# Fitting a minibinder to a phage tail collar protein

The surface this binder covers combines strands bearing a group of tyrosines with loops rich in small and polar residues. It belongs to a phage tail collar domain-containing protein from an uncultured Caudovirales phage, and the sequence here may be just one domain of that protein.

Target: MAVNLSPVGNGFQFLSSTTPNVPLAGGYIYTYQAGSSTPQATYTDSTGATANTNPIVLGTDGRPPNEIWFLSGYNYKFVLTDASNNVIQTLDNLYGIIGTTPSVSAVPSGGIIMWSGSIGSIPSGYVLCNGSSGTPDLRDRFVVGAGNSYSVGNNGGFASSGVVTSSGTNNPLYYALAFIQKT

Starting design: DLKRLVEEKVKNGEFTVSKEKPPKIYQIGDYRIAVQLDESDGKTAIATIIKDNKAVEQIEGIRL

A model of the two together, with the target as the first chain:
Amino acid sequence: MAVNLSPVGNGFQFLSSTTPNVPLAGGYIYTYQAGSSTPQATYTDSTGATANTNPIVLGTDGRPPNEIWFLSGYNYKFVLTDASNNVIQTLDNLYGIIGTTPSVSAVPSGGIIMWSGSIGSIPSGYVLCNGSSGTPDLRDRFVVGAGNSYSVGNNGGFASSGVVTSSGTNNPLYYALAFIQKT
Amino acid sequence: DLKRLVEEKVKNGEFTVSKEKPPKIYQIGDYRIAVQLDESDGKTAIATIIKDNKAVEQIEGIRL
């Protein structure tokens, strides 16, 4: 599962609130979704494969036994207690640390956009709508809005318009763009 | 075994599942038991079994 590093508890030694310089041996960290009391698991490493227990139990050294990673898409609330379950601190609205700026693709899989670059330079993650790879063949076609008189995937019309010009031109000005589909 | 005993005590109400924060800690011998309501559905509990400053077992999805 996708996880982000917790800003709290990684490389930390928690200390007693009542005795200076003494580890918070056996303390608890209860983990919740931010702004709530809904328990939310944390994970022991960057793979997100194994959940920590909830509460996380601090060792005799006052340290969590594993790293603490947040499930992507959640912010957290921690409630820290001593071993007698007395609340020491509540830390709400904890955000997971994102190591890189996420690639923000606004186009969902199956989404179609227009591309003004060459066919040979279509971006990674897109394919030409040429009828291959599950794409509609949109070459030499106009699109119509579906959802009322047209169902998605309908096609029709004629390769020539059937429009008769007596003395003028019926060649609307055009500019060609490639239709490309997000994979 | 201890896992089944904890589950039974949660189901029969001997270990009360509280919305109070932090959750109550119960005791069986040398083991401490932290029991939380799963407020995402309000119908199940999570029990964490603790000994010697270590979480030794966790039971999820205990139907109330």

The 64-residue binder lays its strands and loops against target Y28, Y30 and Y32, with further contacts at target S37 to P39, T53 to V57, and around N85. All structures and binding effects here are computed rather than measured, so they may be mistaken.

Each mutant is built on and compared with the baseline, the best design so far. Its replacements, always in the binder, carry forward only if it becomes the new baseline.

## Q36→V

Binder Q36, on the second strand, hydrogen-bonds to target Y32 and the N54 backbone and rests against P39. Valine is predicted to weaken binding. It touches target Y30 and P39 but cannot form those bonds, and binder K21 loses its contacts too. This short side chain probably fills too little space to compensate.

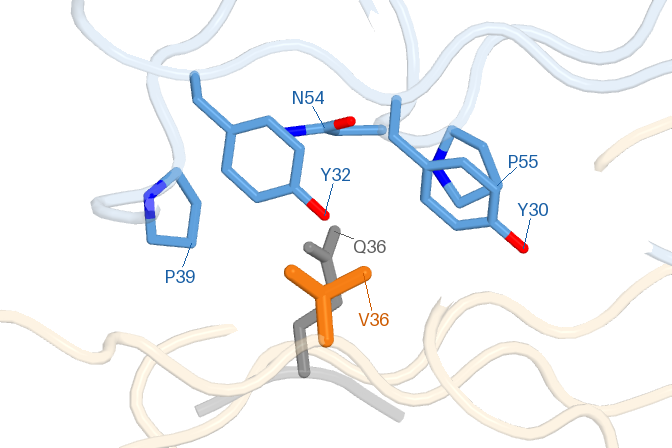
Q36→V beside target Y30, Y32, P39 and N54, with the old side chain gray, the new one orange and target residues blue. Only one of the repeated predictions is pictured each time, with dashes for its possible hydrogen bonds; only those that persist from model to model count as bonds in the text.

## K21→Q, R32→Y and A55→I

Binder K21 lies against target Y32 and S37, R32 hydrogen-bonds to target Y28 and the A83 backbone, and A55 touches target T53. Predicted binding is greatly reduced. The mutant cannot be placed reliably, so losing the arginine's bonds is only one possible cause.

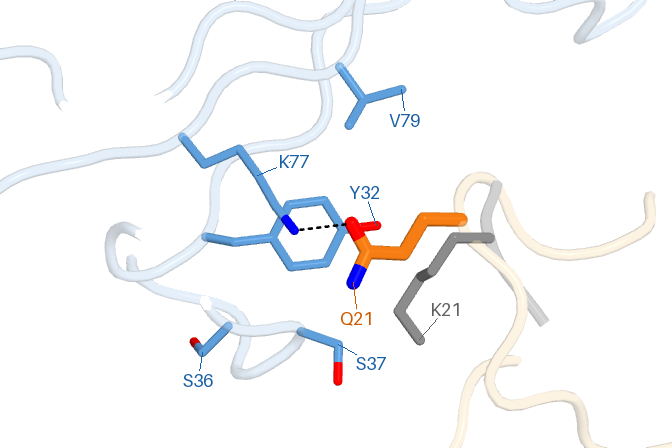
K21→Q near target Y32 and S37.

## E39→L

Binder E39 sits in a loop against target S37 and T38. Leucine is expected to reduce affinity. It touches the same residues, so the contacts offer little explanation, though it gives up a polar group beside the target's hydroxyls.

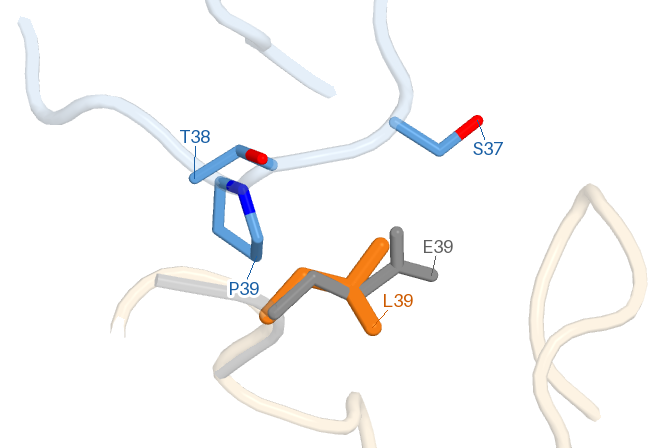
E39→L beside target S37, T38 and P39.

## K21→R, A34→L and L37→F

Binder K21 contacts target Y32 and S37, A34 rests on target P55, and L37 grazes target P39. Together the replacements are predicted to weaken binding sharply. The new arginine hydrogen-bonds to target Y32 and the S37 backbone, and the leucine reaches target Y28, but binder P22 loses target Y30, T81 and V87. The added bulk may disturb how the strands sit.

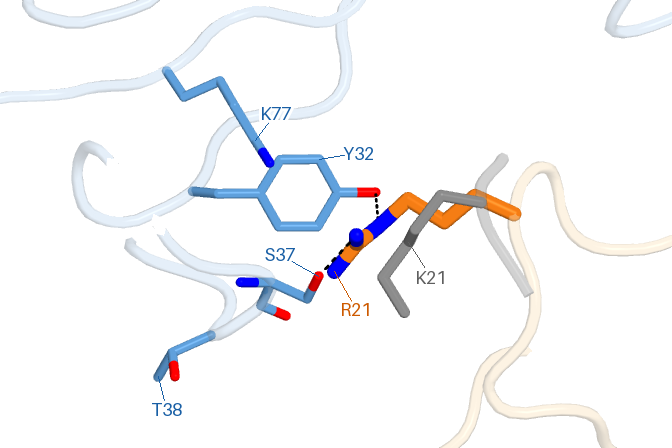
K21→R near target Y32, S37 and T38.

## E7→S, G29→D and A55→P

Binder E7, in the helix, and G29, in a loop, have no lasting target contact, while A55 touches target T53. Predicted binding is reduced. The proline keeps target T53 and adds V57, so the cost may lie in the fold: proline often disrupts strands, and glycine often eases tight turns.

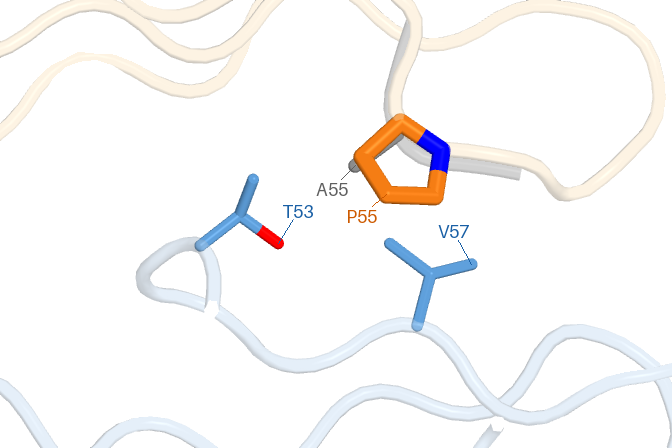
A55→P beside target T53 and V57.

## E39→Q

Here binder E39, against target S37 and T38, trades its acid for an amide. This is expected to reduce affinity greatly. Glutamine holds neither contact steadily. Lost charge alone seems an incomplete explanation, since uncharged leucine stays in place and costs less.

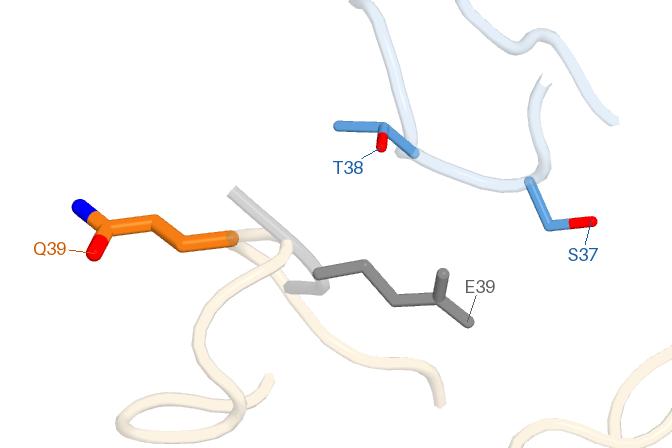
E39→Q near target S37 and T38.

## P22→I, T48→Y and N53→M

Binder P22 nestles among target Y30, T81, N85 and V87. Binder T48 hydrogen-bonds to the target N54 backbone and touches P55, while binder N53 meets target G26. Predicted binding falls steeply, and no dependable pose emerges. Tyrosine may be too large for the threonine's place, but any of the replacements could be responsible.

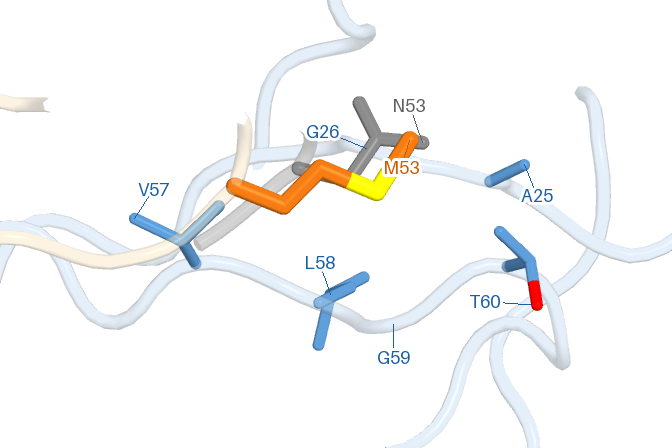
N53→M near target G26, V57 and G59.

## L37→F, N53→T and K54→F

Binder L37 and K54 only brush target P39 and V57, respectively, and binder N53 rests on target G26. The combination is predicted to weaken binding greatly. The threonine keeps target G26 and adds G59, while both phenylalanines stay marginal. Little here explains the drop, though greasy rings left exposed could be a liability.

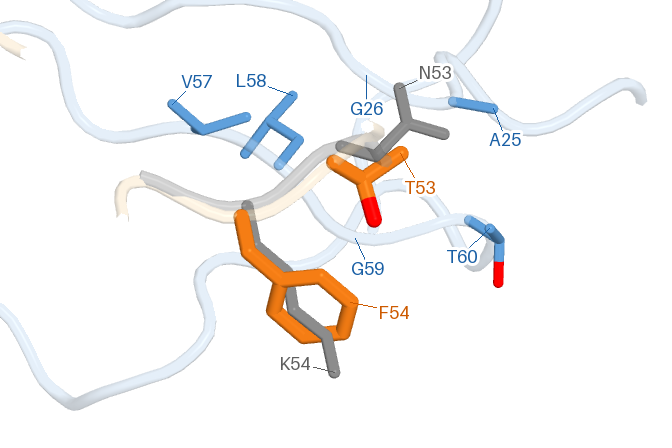
N53→T and K54→F near target G26, V57 and G59.

## I25→Y, Q36→Y and E39→D

Binder I25 touches target N85, Q36 links target Y32, P39 and N54, and E39 lies along target S37 and T38. Expected affinity is much lower. With no trustworthy placement to inspect, crowding by the new tyrosines remains a guess.

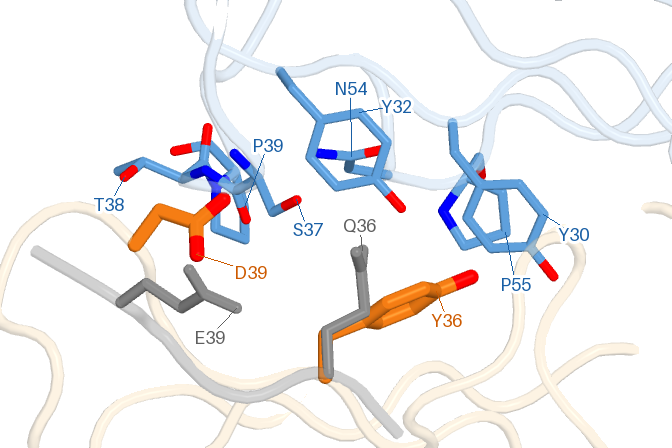
Q36→Y and E39→D laid onto the baseline's pose, near target Y32, S37, P39 and N54.

## K21→L

Binder K21 reaches from a loop to target Y32 and S37. Leucine is predicted to strengthen binding, and this mutant becomes the baseline. The same contacts remain, perhaps better served by an uncharged side chain against the tyrosine ring. Binder I25 also gains target Y28, but that contact appears in unsuccessful mutants too.

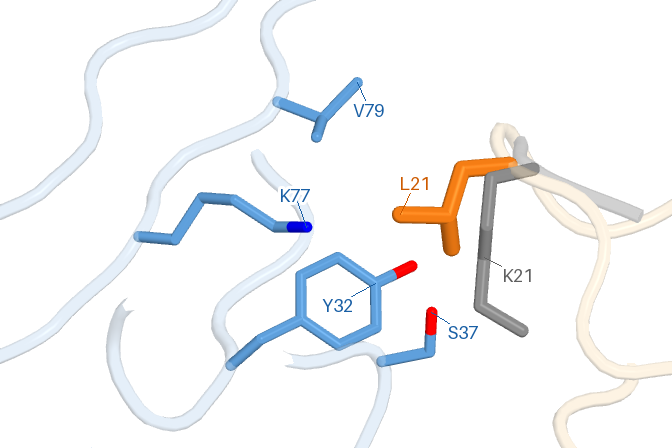
K21→L beside target Y32 and S37.

## E39→L alongside L21

In this baseline, binder E39 touches target S37 and T38 and also hydrogen-bonds to T38. With leucine, predicted binding is essentially unchanged, so glutamate stays. Leucine keeps the packing without the bond. Its earlier penalty apparently depends on the rest of the design.

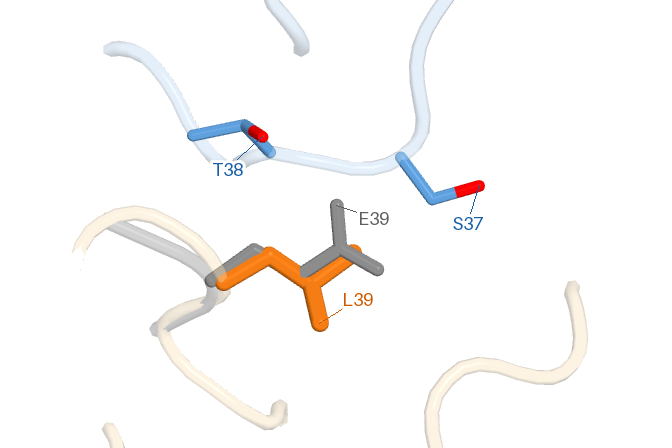
E39→L beside target S37 and T38.

## Q36→R, E39→D and K54→D

Binder Q36 hydrogen-bonds to target Y32 and the N54 backbone, E39 bonds to target T38, and K54 skims target V57. These replacements are expected to reduce affinity substantially. The arginine keeps target P39 and N54 but loses Y32, and binder D39 shifts toward target P39 without bonding to T38. Those lost bonds may contribute.

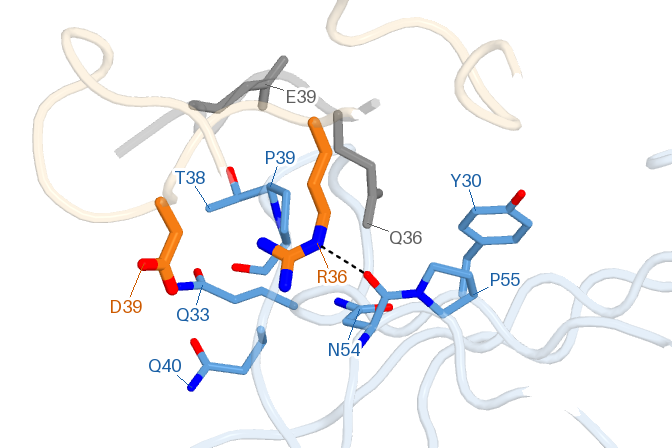
Q36→R and E39→D near target T38, P39 and N54.

## P23→R, I25→V and Q36→L

On the first strand, binder P23 rests on target Y30, with a backbone hydrogen bond to N85, and I25 touches target Y28 and N85. Binder Q36 still bridges target Y32, P39 and N54. Predicted binding is improved, and all three replacements enter the baseline.

Binder R23 keeps target Y30 and hydrogen-bonds to Y32, V25 preserves the isoleucine's contacts, and L36 fits among target Y30, Y32, P39 and N54. Binder R32 gains a bond to the target G26 backbone, while L21 and P22 lose contacts. Plausibly, the arginine takes over bonding to the tyrosine while leucine fills space that valine at position 36 could not. Their contributions cannot be separated here.

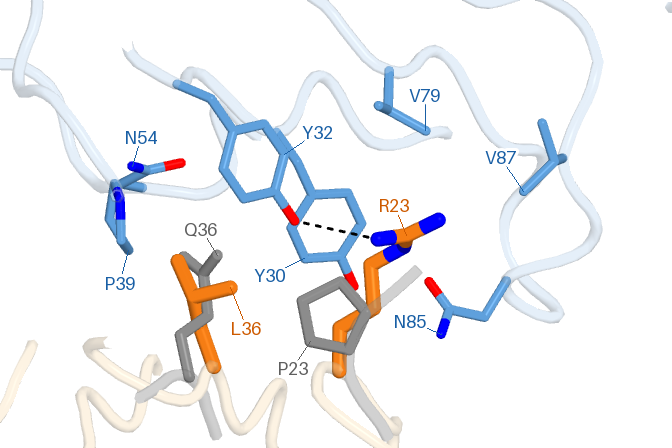
Q36→L and P23→R among target Y30, Y32, P39 and N54.

## V10→L, K19→P and L21→K

Binder V10 is in the helix, K19 and L21 are in a loop, and none now touches the target consistently. The mutant is expected to enhance affinity and becomes the baseline. The new residues make no stable target contacts either, so any explanation is indirect. Proline may stiffen the loop, L10 may improve internal packing, and lysine may suit position 21 now that it is off the interface.

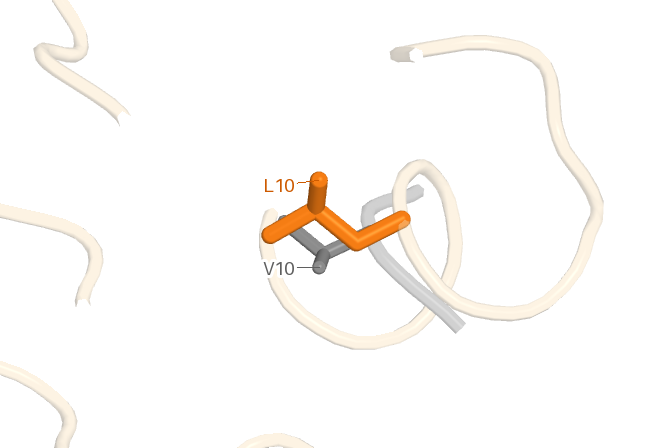
V10→L, with no target residue close enough to be drawn.

## R23→M, R32→L and Q58→T

Binder R23 hydrogen-bonds to target Y32, R32 to target Y28 and the G26 backbone, and Q58 to the target N54 backbone. Predicted binding is far weaker. All these bonds disappear and the binder shifts. The methionine touches target Y30 and V79, but the leucine and threonine scarcely reach the surface, suggesting that long polar side chains help hold the pose.

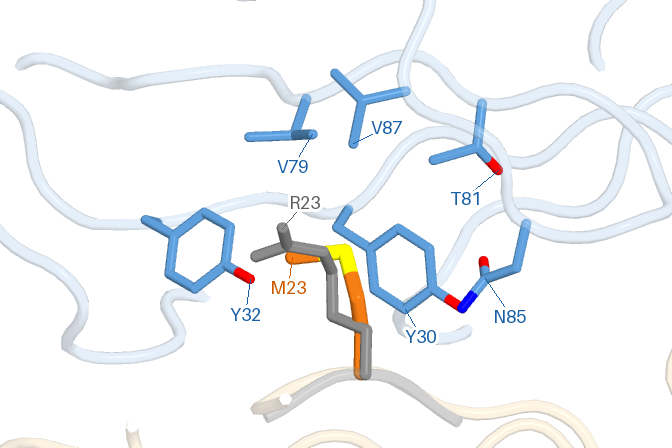
R23→M near target Y30, Y32 and V79.

## R23→I, R32→N and L37→I

Binder R23 engages target Y30, Y32 and N85, R32 bonds to target G26 and Y28, and L37 brushes target P39. The replacements are predicted to weaken binding severely. Binder I23 keeps target Y30 and N85 but cannot bond to Y32, and I37 remains peripheral. The asparagine only grazes target Y28, so polarity without arginine's reach seems insufficient.

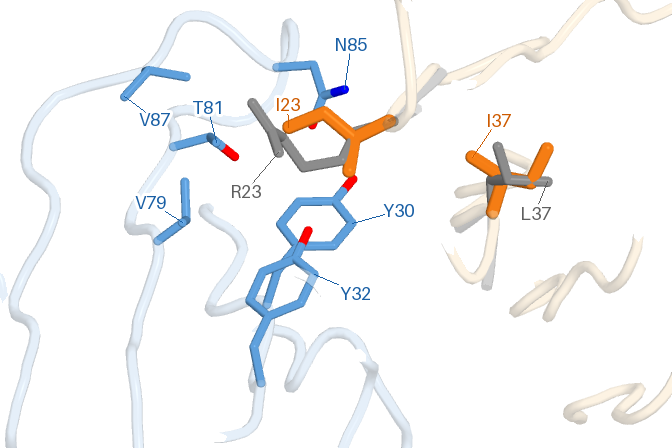
R23→I and L37→I, with target Y30, Y32 and N85 drawn.

## R32→F, D38→E and E39→Y

Binder R32 bonds to target G26 and Y28, while D38 and E39 touch target P39 and S37, respectively. Expected affinity drops sharply, and the pose is too uncertain to interpret. Phenylalanine cannot supply the arginine's hydrogen bonds, although the loop changes may also matter.

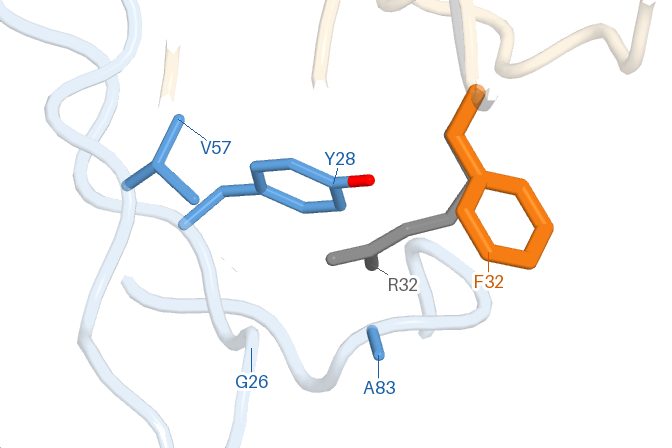
R32→F laid onto the baseline's pose, near target G26, Y28 and A83.

## R23→F

Binder R23 lies on target Y30, bonding to Y32 through its side chain and to N85 through its backbone. Phenylalanine is predicted to weaken binding. It touches target Y30, V79 and V87 but loses those bonds, and binder V25 leaves target Y28. Extra hydrophobic contact apparently does not repay these losses.

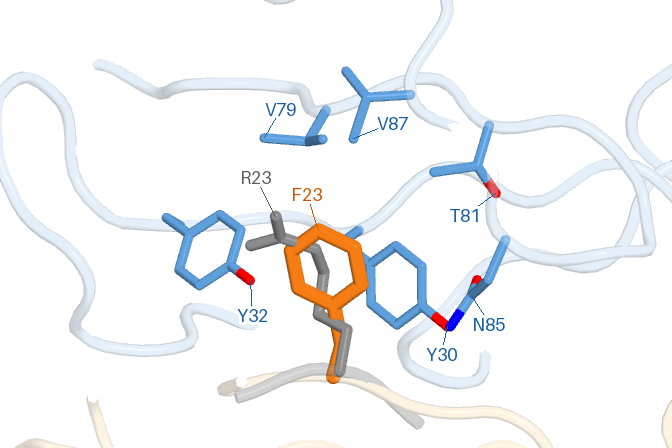
R23→F among target Y30, Y32, V79 and V87.

## What this target wants from a binder

The best design carries V10→L, K19→P, P23→R, I25→V and Q36→L, with lysine restored at position 21. Its predicted binding is far better than the starting design's, and its interface is modelled with confidence.

Final design: DLKRLVEEKLKNGEFTVSPEKPRKVYQIGDYRIAVLLDESDGKTAIATIIKDNKAVEQIEGIRL

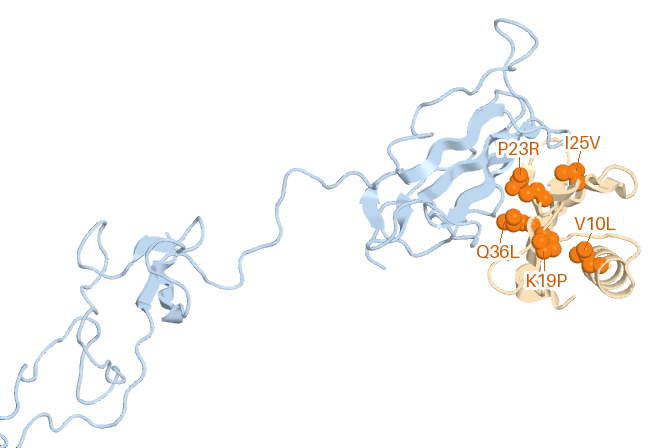
The final complex, with the target pale blue, the binder pale orange and side chains that differ from the start as orange spheres.

The predictions favor long hydrogen-bond donors beside the target's tyrosines: binder R23 for target Y32, and binder R32 for target Y28 and the G26 backbone. Position 23 is tested on its own. Every mutant lacking R32 fares far worse, but each carries other replacements too.

Nearby, the predictions favor moderately sized hydrophobic residues. Binder L36, paired with R23, fills the space among target Y30, Y32, P39 and N54, while V25, A34 and I50 surround target Y28. Polar binder T48 and Q58 bond to the target N54 backbone, and binder N53 bonds to target T60. At binder position 39, nothing tried beats glutamate.

The predictions argue against shortening the arginines, putting valine at binder position 36 or glutamine at 39, and adding aromatic rings. Every mutant with a new aromatic residue is predicted to bind more weakly, though only R23→F isolates one. Additional contacts alone are a poor guide on this surface, where side chains seem to need both the right reach and the right chemistry.